Changes to a minibinder against the Pyrodictium nickel responsive regulator

The target is the nickel responsive regulator from Pyrodictium, with the sequence: MPIVSVSIPESLLEKVDNYVEKLGFVGRSELVREALRRMIEQLEATGEDRERRTWIIVTVTRHNGGSAADRRVIEAFHSHQPLVRALYHQLLDDNRCINIAVVEASTIELKPLMSTVRRIRGVERVWFIPI

The starting design is a 66-residue minibinder: GAEEAKKELEEVLKKKGKTNYKASITKRPDGRYEFVLDQDGRPVIVVLDTKEQVAEFIKMYIEILQ

Folding the sequences together gives this model.
Amino acid sequence: MPIVSVSIPESLLEKVDNYVEKLGFVGRSELVREALRRMIEQLEATGEDRERRTWIIVTVTRHNGGSAADRRVIEAFHSHQPLVRALYHQLLDDNRCINIAVVEASTIELKPLMSTVRRIRGVERVWFIPI
Amino acid sequence: GAEEAKKELEEVLKKKGKTNYKASITKRPDGRYEFVLDQDGRPVIVVLDTKEQVAEFIKMYIEILQ
């Protein structure tokens, strides 16, 4: 069994520790393995890697004096046309924007976009939601 | 302003041969401003609080296109 190290925000790790105790997991590793297994099962249940489906991709970006994250998110979606069927952009508040994209893609086609978006600094949250 | 930015975008799109793209700016019932760029049936929809913010978005989008 390989050992892997991951960086986890303190607030999320505190919640992990709370649920490890509350639900009787042996430790952090058991909870994390179960979470990963469930996420992988959900992704695999959306069909084969080559089957195209509709995805809703939601990003929340934080900007403080700049718009680099928003620009990069919008640029990422633009660079992956024609997969992107629609893009919605809006301010949430003074410091945050939301981008919602409708994407028609297989998991294989989606992978470069996922990789690009996940690497953008200033993206606070990303959801890839199969429909 | 926002209308000037929209006209600039339309000129950039014309130079790139995208004459079937349609752009509009409208005021929503909630007082915010909506910019829509329909890219041959693939809309980009932007809702922002002010016309100035819409203008800034359009200028950024022009940079992305070039």
């Amino acid at each position: 069994m390989p050992i892997v190290s991951v960086s986890i925000p303190e607030s999320l790790l505190e919640k992990v520790d709370n649920y490890v105790e509350k639900l009787g997991f042996v430790g952090r590793s058991e909870l994390v393995r179960e979470a990963l297994r469930r996420m992988i099962e959900q992704l695999e249940a959306t069909g084969e890697d080559r089957e195209r489906r509709t995805w809703i991709i939601v990003t929340v970006t934080r900007h403080n004096g700049g718009s680099a994250a928003d620009r990069r998110v919008i640029e990422a979606f633009h660079s992956h046309q024609p997969l992107v069927r629609a893009l919605y952009h809006q301010l949430l508040d003074d410091n945050r924007c939301i981008n919602i994209a409708v994407v028609e893609a297989s998991t294989i086609e989606l992978k470069p976009l996922m990789s690009t978006v996940r690497r953008i600094r200033g993206v606070e949250r990303v959801w890839f939601i199969p429909i | 302003g926002a209308e000037e930015a929209k006209k600039e975008l339309e000129e950039v799109l014309k130079k790139k041969g995208k004459t079937n793209y349609k752009a509009s700016i409208t005021k929503r019932p909630d007082g915010r401003y909506e910019f829509v760029l329909d890219q041959d049936g693939r809309p980009v929809i932007v809702v922002l609080d002010t016309k100035e913010q819409v203008a800034e978005f359009i200028k950024m989008y022009i940079e992305i296109l070039q």

All structures and binding effects here are computed, and only experiments could confirm them.

Trial 1 changes glutamate 63 to aspartate in the binder's second helix. Predicted affinity rises sharply, and this variant replaces the starting design as the incumbent. Both side chains form a salt bridge with target Arg71, but aspartate is one methylene shorter. Elsewhere, binder Asp49 gains contact with target Leu91. The shorter acid may hold the charge pair with less flexibility, although such modest differences do not fully explain the size of the gain.

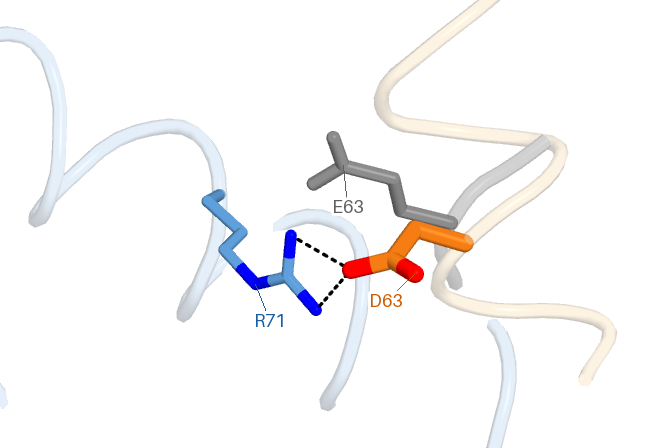
Glutamate 63 to aspartate beside target Arg71, with the old side chain in gray, the new one in orange and the target in blue. In every panel, a dashed line is a polar contact in that particular model; a bond that most other predictions lack is treated as absent in the text.

Trial 2 changes phenylalanine 57 to leucine and aspartate 63 to asparagine, both in the binder's second helix. The calculation strongly disfavors the pair. In the incumbent, Phe57 rests against target Ile74 and His89, while Asp63 pairs with target Arg71. The variant has no reliably modelled binding position. Losing the aromatic surface or the negative charge could each be costly, and the trial cannot separate them.

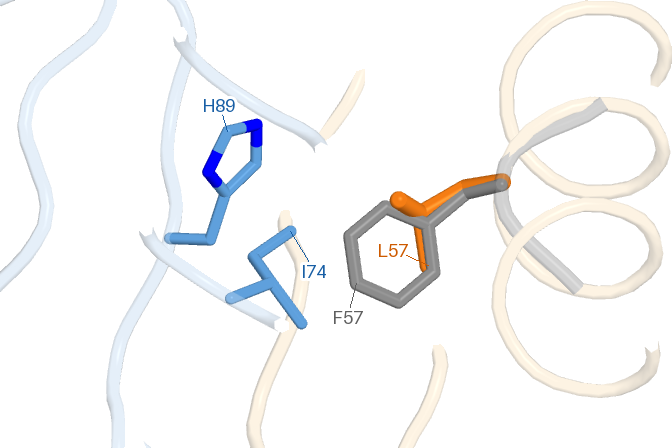
Phenylalanine 57 to leucine, with target Ile74 and His89.

Trial 3 changes proline 43 to isoleucine in the binder's third strand and aspartate 49 to valine in the following loop. Together they are predicted to be very harmful. Pro43 normally touches target Ala86 and shares a backbone hydrogen bond with target Leu87, and Asp49 meets target Leu91. The new contacts are uncertain, but the changes may disturb both ends of the pairing between the binder's strand and the target's.

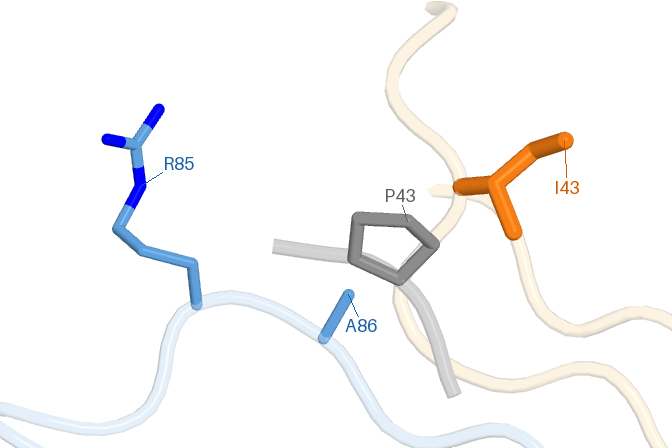
Proline 43 to isoleucine, with target Arg85 and Ala86.

Trial 4 changes the binder's aspartate 49 to tyrosine alone, and predicted affinity falls steeply. The small acid lies against target Leu91, whereas the tyrosine variant cannot be placed on the target with confidence. An aromatic ring might seem a good partner for leucine, but this loop may depend on the compact shape or polarity of aspartate.

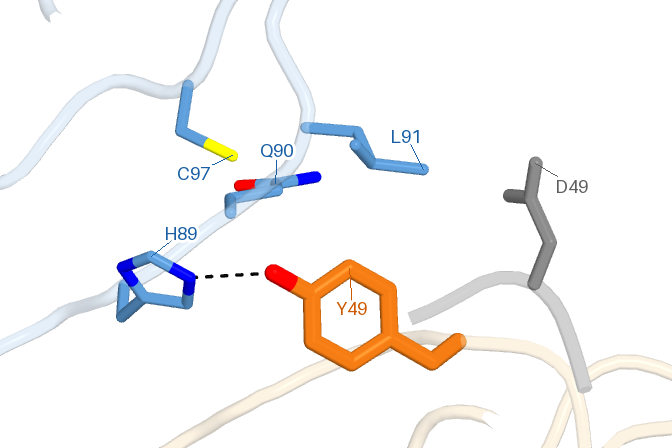
Aspartate 49 to tyrosine, with target His89, Gln90, Leu91 and Cys97.

Trial 5 changes valine 47 to asparagine in the binder's third strand and isoleucine 64 to tyrosine in its second helix. The combination is heavily disfavored by the calculation. Val47 contacts target Tyr88 and bonds to the backbone of target His89, while Ile64 nestles among Arg71, Ile74, Glu75 and His78 on the target's helix. No dependable complex emerges. A polar amide may suit the Tyr88 ring poorly, or the new tyrosine may crowd the helix.

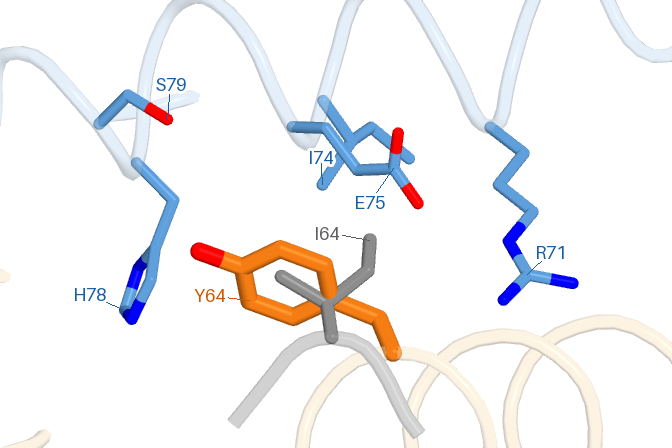
Isoleucine 64 to tyrosine, with target Arg71, Ile74, Glu75, His78 and Ser79.

Trial 6 changes isoleucine 45 to threonine and valine 46 to histidine in the binder's third strand. Predicted affinity falls. Thr45 keeps the backbone hydrogen bonds to target Leu87 and His89 and the contact with target Tyr88. His46 lies against target His89, as valine does, and adds a hydrogen bond to it. Binder Arg32 and Val47 gain hydrogen bonds to the backbone of target Leu91, but binder Ile64 loses touch with target Ile74. The added polar bonds apparently fail to repay the loss of nonpolar surface and packing.

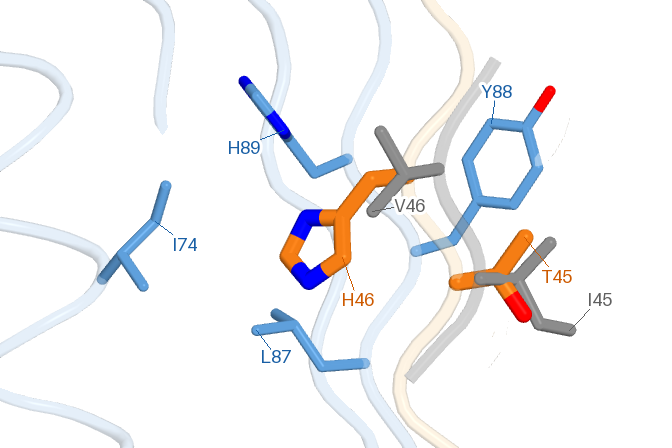
Isoleucine 45 to threonine and valine 46 to histidine, with target Ile74, Leu87, Tyr88 and His89.

Trial 7 changes arginine 42 to asparagine in the binder's third strand and methionine 60 to leucine in its second helix. This is predicted to be very harmful. The incumbent's Arg42 donates a hydrogen bond to the backbone of target Pro82 and lies along target Arg85 despite their like charges. Met60 leans on target Arg71. The variant's placement is unresolved; both replacements are shorter, so either might fail to reach its partners.

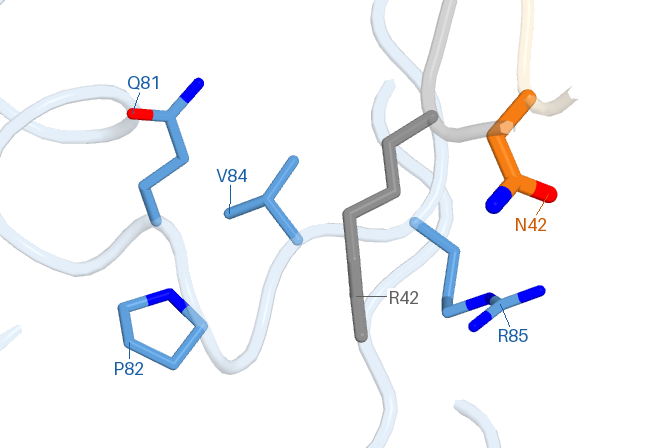
Arginine 42 to asparagine, overlaid on the incumbent's pose, with target Gln81, Pro82, Val84 and Arg85.

Trial 8 changes isoleucine 64 to leucine in the binder's second helix, and predicted affinity falls sharply. Isoleucine fits against target Arg71, Ile74, Glu75 and His78, but leucine yields no trustworthy arrangement of the two proteins. Since these side chains match in size and are similarly hydrophobic, the position of the branch probably matters on this surface.

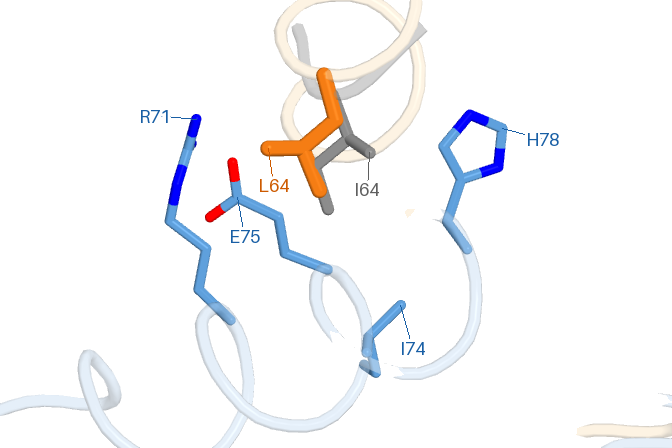
Isoleucine 64 to leucine, overlaid on the incumbent's pose, with target Arg71, Ile74, Glu75 and His78.

Trial 9 changes valine 46 to aspartate in the binder's third strand and tyrosine 61 to leucine in its second helix. The calculation strongly disfavors them. Val46 ordinarily meets target His89 and Tyr61 meets target Ile74, while the variant's contacts cannot be read reliably. Burying a charge could be expensive, as could removing a ring from the packing, and neither change is isolated.

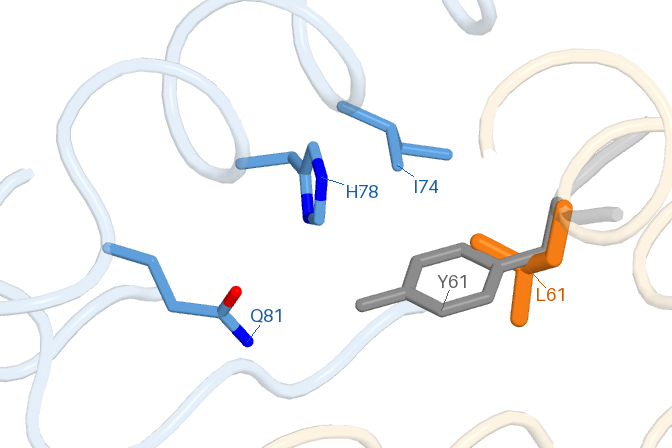
Tyrosine 61 to leucine, overlaid on the incumbent's pose, with target Ile74, His78 and Gln81.

Trial 10 changes proline 43 to glutamate in the binder's third strand. Predicted affinity falls a long way. The contact with target Ala86 and the backbone bond to target Leu87 give way to an uncertain complex, even though an acid might be expected to attract nearby target Arg85. Together with trial 3, this suggests that proline's compact, rigid ring helps shape this end of the strand.

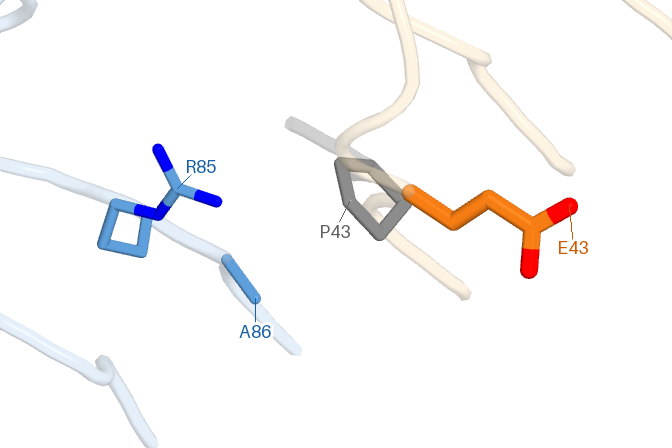
Proline 43 to glutamate, overlaid on the incumbent's pose, with target Arg85 and Ala86.

Trial 11 changes the binder's arginine 42 to glutamine, which is predicted to be very harmful. Gln42 still lies against target Arg85 and removes the close approach of like charges, but the hydrogen bond to the backbone of target Pro82 disappears. Arginine's long reach to that backbone seems to be worth more than relief from the repulsion.

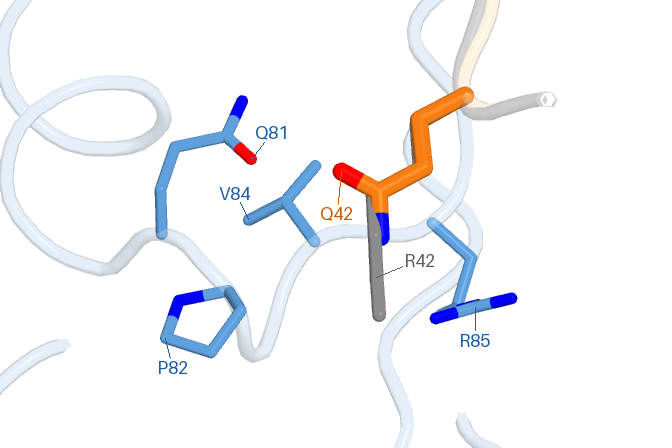
Arginine 42 to glutamine, with target Gln81, Pro82, Val84 and Arg85.

Trial 12 changes leucine 48 to phenylalanine at the end of the binder's third strand. It is heavily disfavored by the calculation. Leu48 makes an aliphatic contact with target Leu91, and with phenylalanine the binder finds no convincing position. The ring preserves hydrophobic character but may be too broad or rigid for this space.

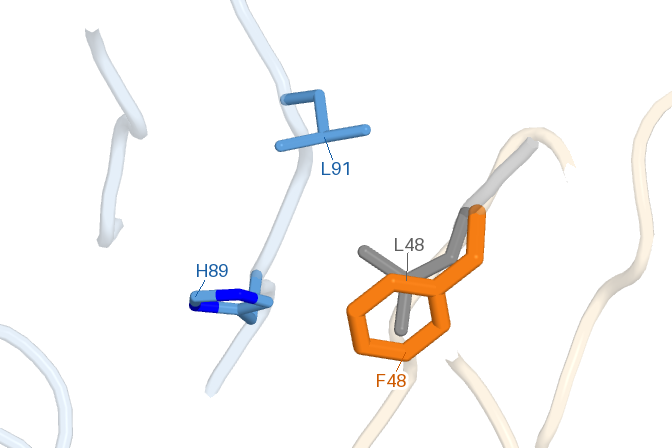
Leucine 48 to phenylalanine, overlaid on the incumbent's pose, with target His89 and Leu91.

Trial 13 changes the binder's valine 46 to glycine and isoleucine 64 to alanine. The pair is predicted to be harmful. Where valine sits firmly against target His89, Gly46 only grazes that residue and target Tyr88. Ala64 keeps target Ile74 but loses Arg71, Glu75 and His78, and binder Arg42 loses its bond to target Pro82. Binder Leu48 now reaches target His89, and binder Met60 reaches target Asp70 and Ile74. These neighbours may partly fill the vacated space, which could soften the loss.

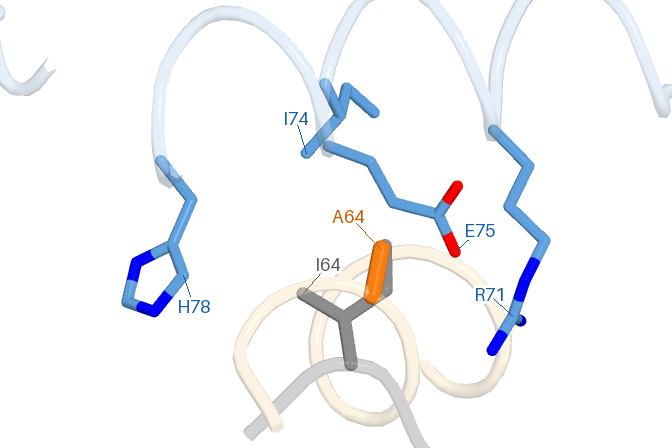
Isoleucine 64 to alanine, with target Arg71, Ile74, Glu75 and His78.

Trial 14 changes the binder's valine 46 to isoleucine, and predicted affinity falls steeply. The change adds just one carbon to the side chain facing target His89, yet the modelled complex becomes unreliable. Bulk alone is a poor explanation, because the variant carrying the larger histidine in trial 6 suffers less. The contacts leave this result unexplained.

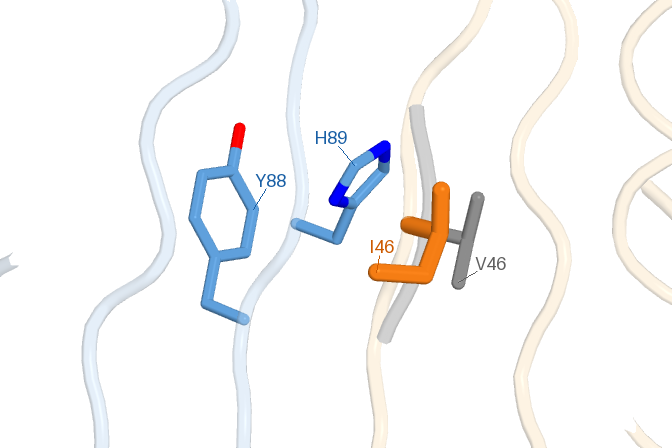
Valine 46 to isoleucine, overlaid on the incumbent's pose, with target Tyr88 and His89.

Trial 15 changes valine 44 to alanine in the binder's third strand. The calculation strongly disfavors it. Val44 presses against target Leu87, and the alanine variant has no well-defined binding position. Removing two methyl groups probably leaves too little hydrophobic surface to support the paired strands here.

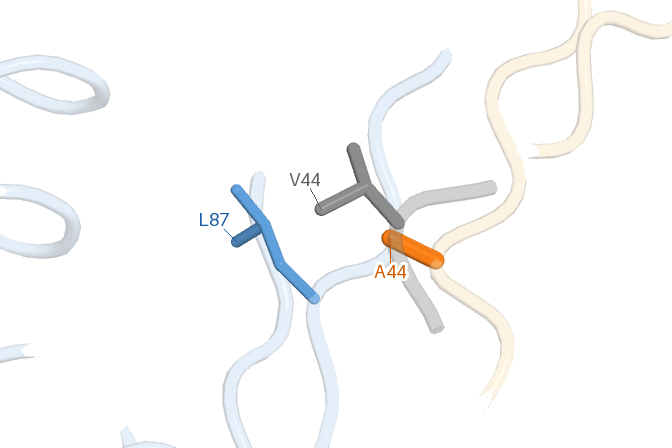
Valine 44 to alanine, overlaid on the incumbent's pose, with target Leu87.

Trial 16 changes glutamine 39 to histidine in the binder's second strand and aspartate 63 to glutamine in its second helix. Predicted affinity falls sharply. Gln39 only brushes target Gln81, whereas Asp63 forms the salt bridge with target Arg71. The new contacts cannot be assigned. Loss of the charge is a plausible cause, as in trial 2, but both trials include a second change.

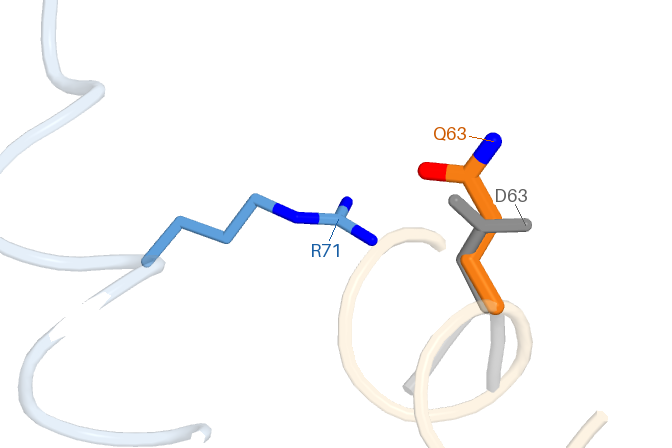
Aspartate 63 to glutamine, overlaid on the incumbent's pose, with target Arg71.

Trial 17 changes the binder's glutamine 39 to valine and valine 47 to methionine. The pair is predicted to be helpful, and both changes join Asp63 in the new incumbent. Val39 gives up the faint touch on target Gln81 and has no consistent target contact. Met47 keeps the packing with target Tyr88 and the backbone bond to target His89, and extends to target Gln90. That added reach may account for the gain, although valine's preference for strands could also steady the binder.

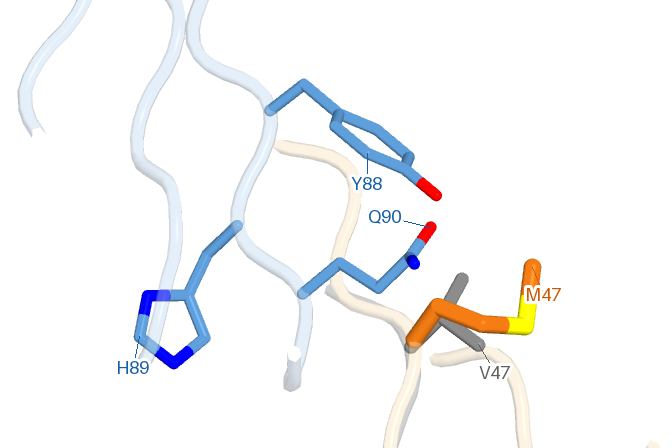
Valine 47 to methionine, with target Tyr88, His89 and Gln90.

Trial 18 changes proline 43 to aspartate and methionine 47 to threonine in the binder's third strand. They are predicted to be very harmful. In the incumbent, Pro43 engages target Ala86 and Leu87, and Met47 spans target Tyr88 to Gln90. The variant cannot be positioned with any certainty. Threonine may be too short to reach Gln90, but trial 10 suggests that an acid in place of proline could be enough to cause the loss.

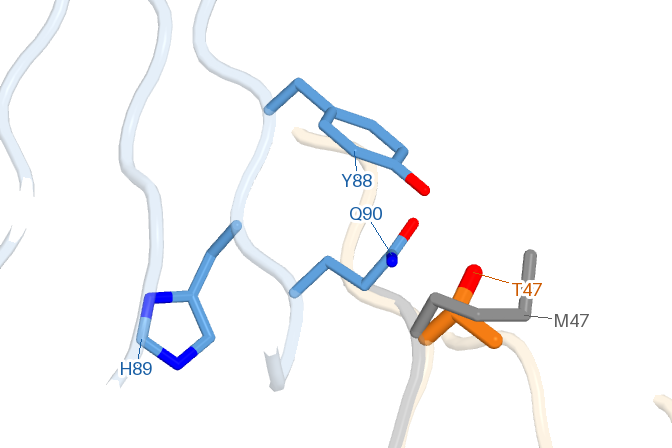
Methionine 47 to threonine, overlaid on the incumbent's pose, with target Tyr88, His89 and Gln90.

Trial 19 changes the binder's methionine 47 to tyrosine, and predicted affinity falls by a wide margin. Tyr47 retains the packing against target Tyr88 and Gln90 and the backbone bond to target His89, so the contacts do not explain the drop. A flexible chain may simply conform to this surface better than a rigid ring.

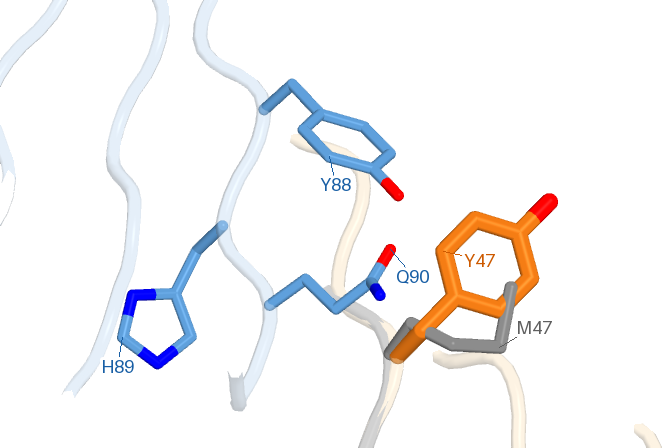
Methionine 47 to tyrosine, with target Tyr88, His89 and Gln90.

The best design overall is the incumbent from trial 17, which carries glutamine 39 to valine, valine 47 to methionine and glutamate 63 to aspartate. The calculation favors it strongly over the starting design and models its interface with confidence. Its sequence is: GAEEAKKELEEVLKKKGKTNYKASITKRPDGRYEFVLDVDGRPVIVMLDTKEQVAEFIKMYIDILQ

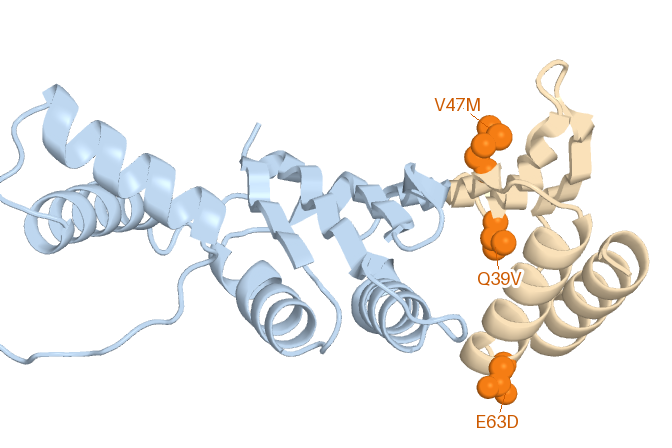
The whole final complex, with the target in pale blue, the binder in pale orange and the side chains that differ from the start as orange spheres.

Against this target, the predictions favor a binder strand that pairs with the backbone of target Leu87 and His89 and carries closely fitted nonpolar side chains. Binder Pro43 meets target Ala86, and binder Val44, Ile45, Val46 and Leu48 meet target Leu87, Tyr88, His89 and Leu91 respectively. A flexible methionine at binder position 47, reaching target Tyr88 and Gln90, is favored in combination with binder Val39. At the strand's ends, the calculation prefers binder Asp49 beside target Leu91 and the long donor Arg42, which in the final design bonds to the backbones of target Pro82 and Val84.

Along the target's helix, the predictions favor a short acid at binder position 63 opposite target Arg71, with isoleucine at position 64. The best design also retains Phe57 and Tyr61 against target Ile74 and Met60 against target Arg71, although these are tested only in paired changes. The calculation argues against replacing binder Pro43, shortening Arg42 or Val44, putting aromatic rings at binder positions 47 to 49 and, less certainly, neutralizing Asp63. Even the conservative changes of valine 46 to isoleucine and isoleucine 64 to leucine are predicted to be very harmful, so side-chain shape appears to matter alongside chemical class.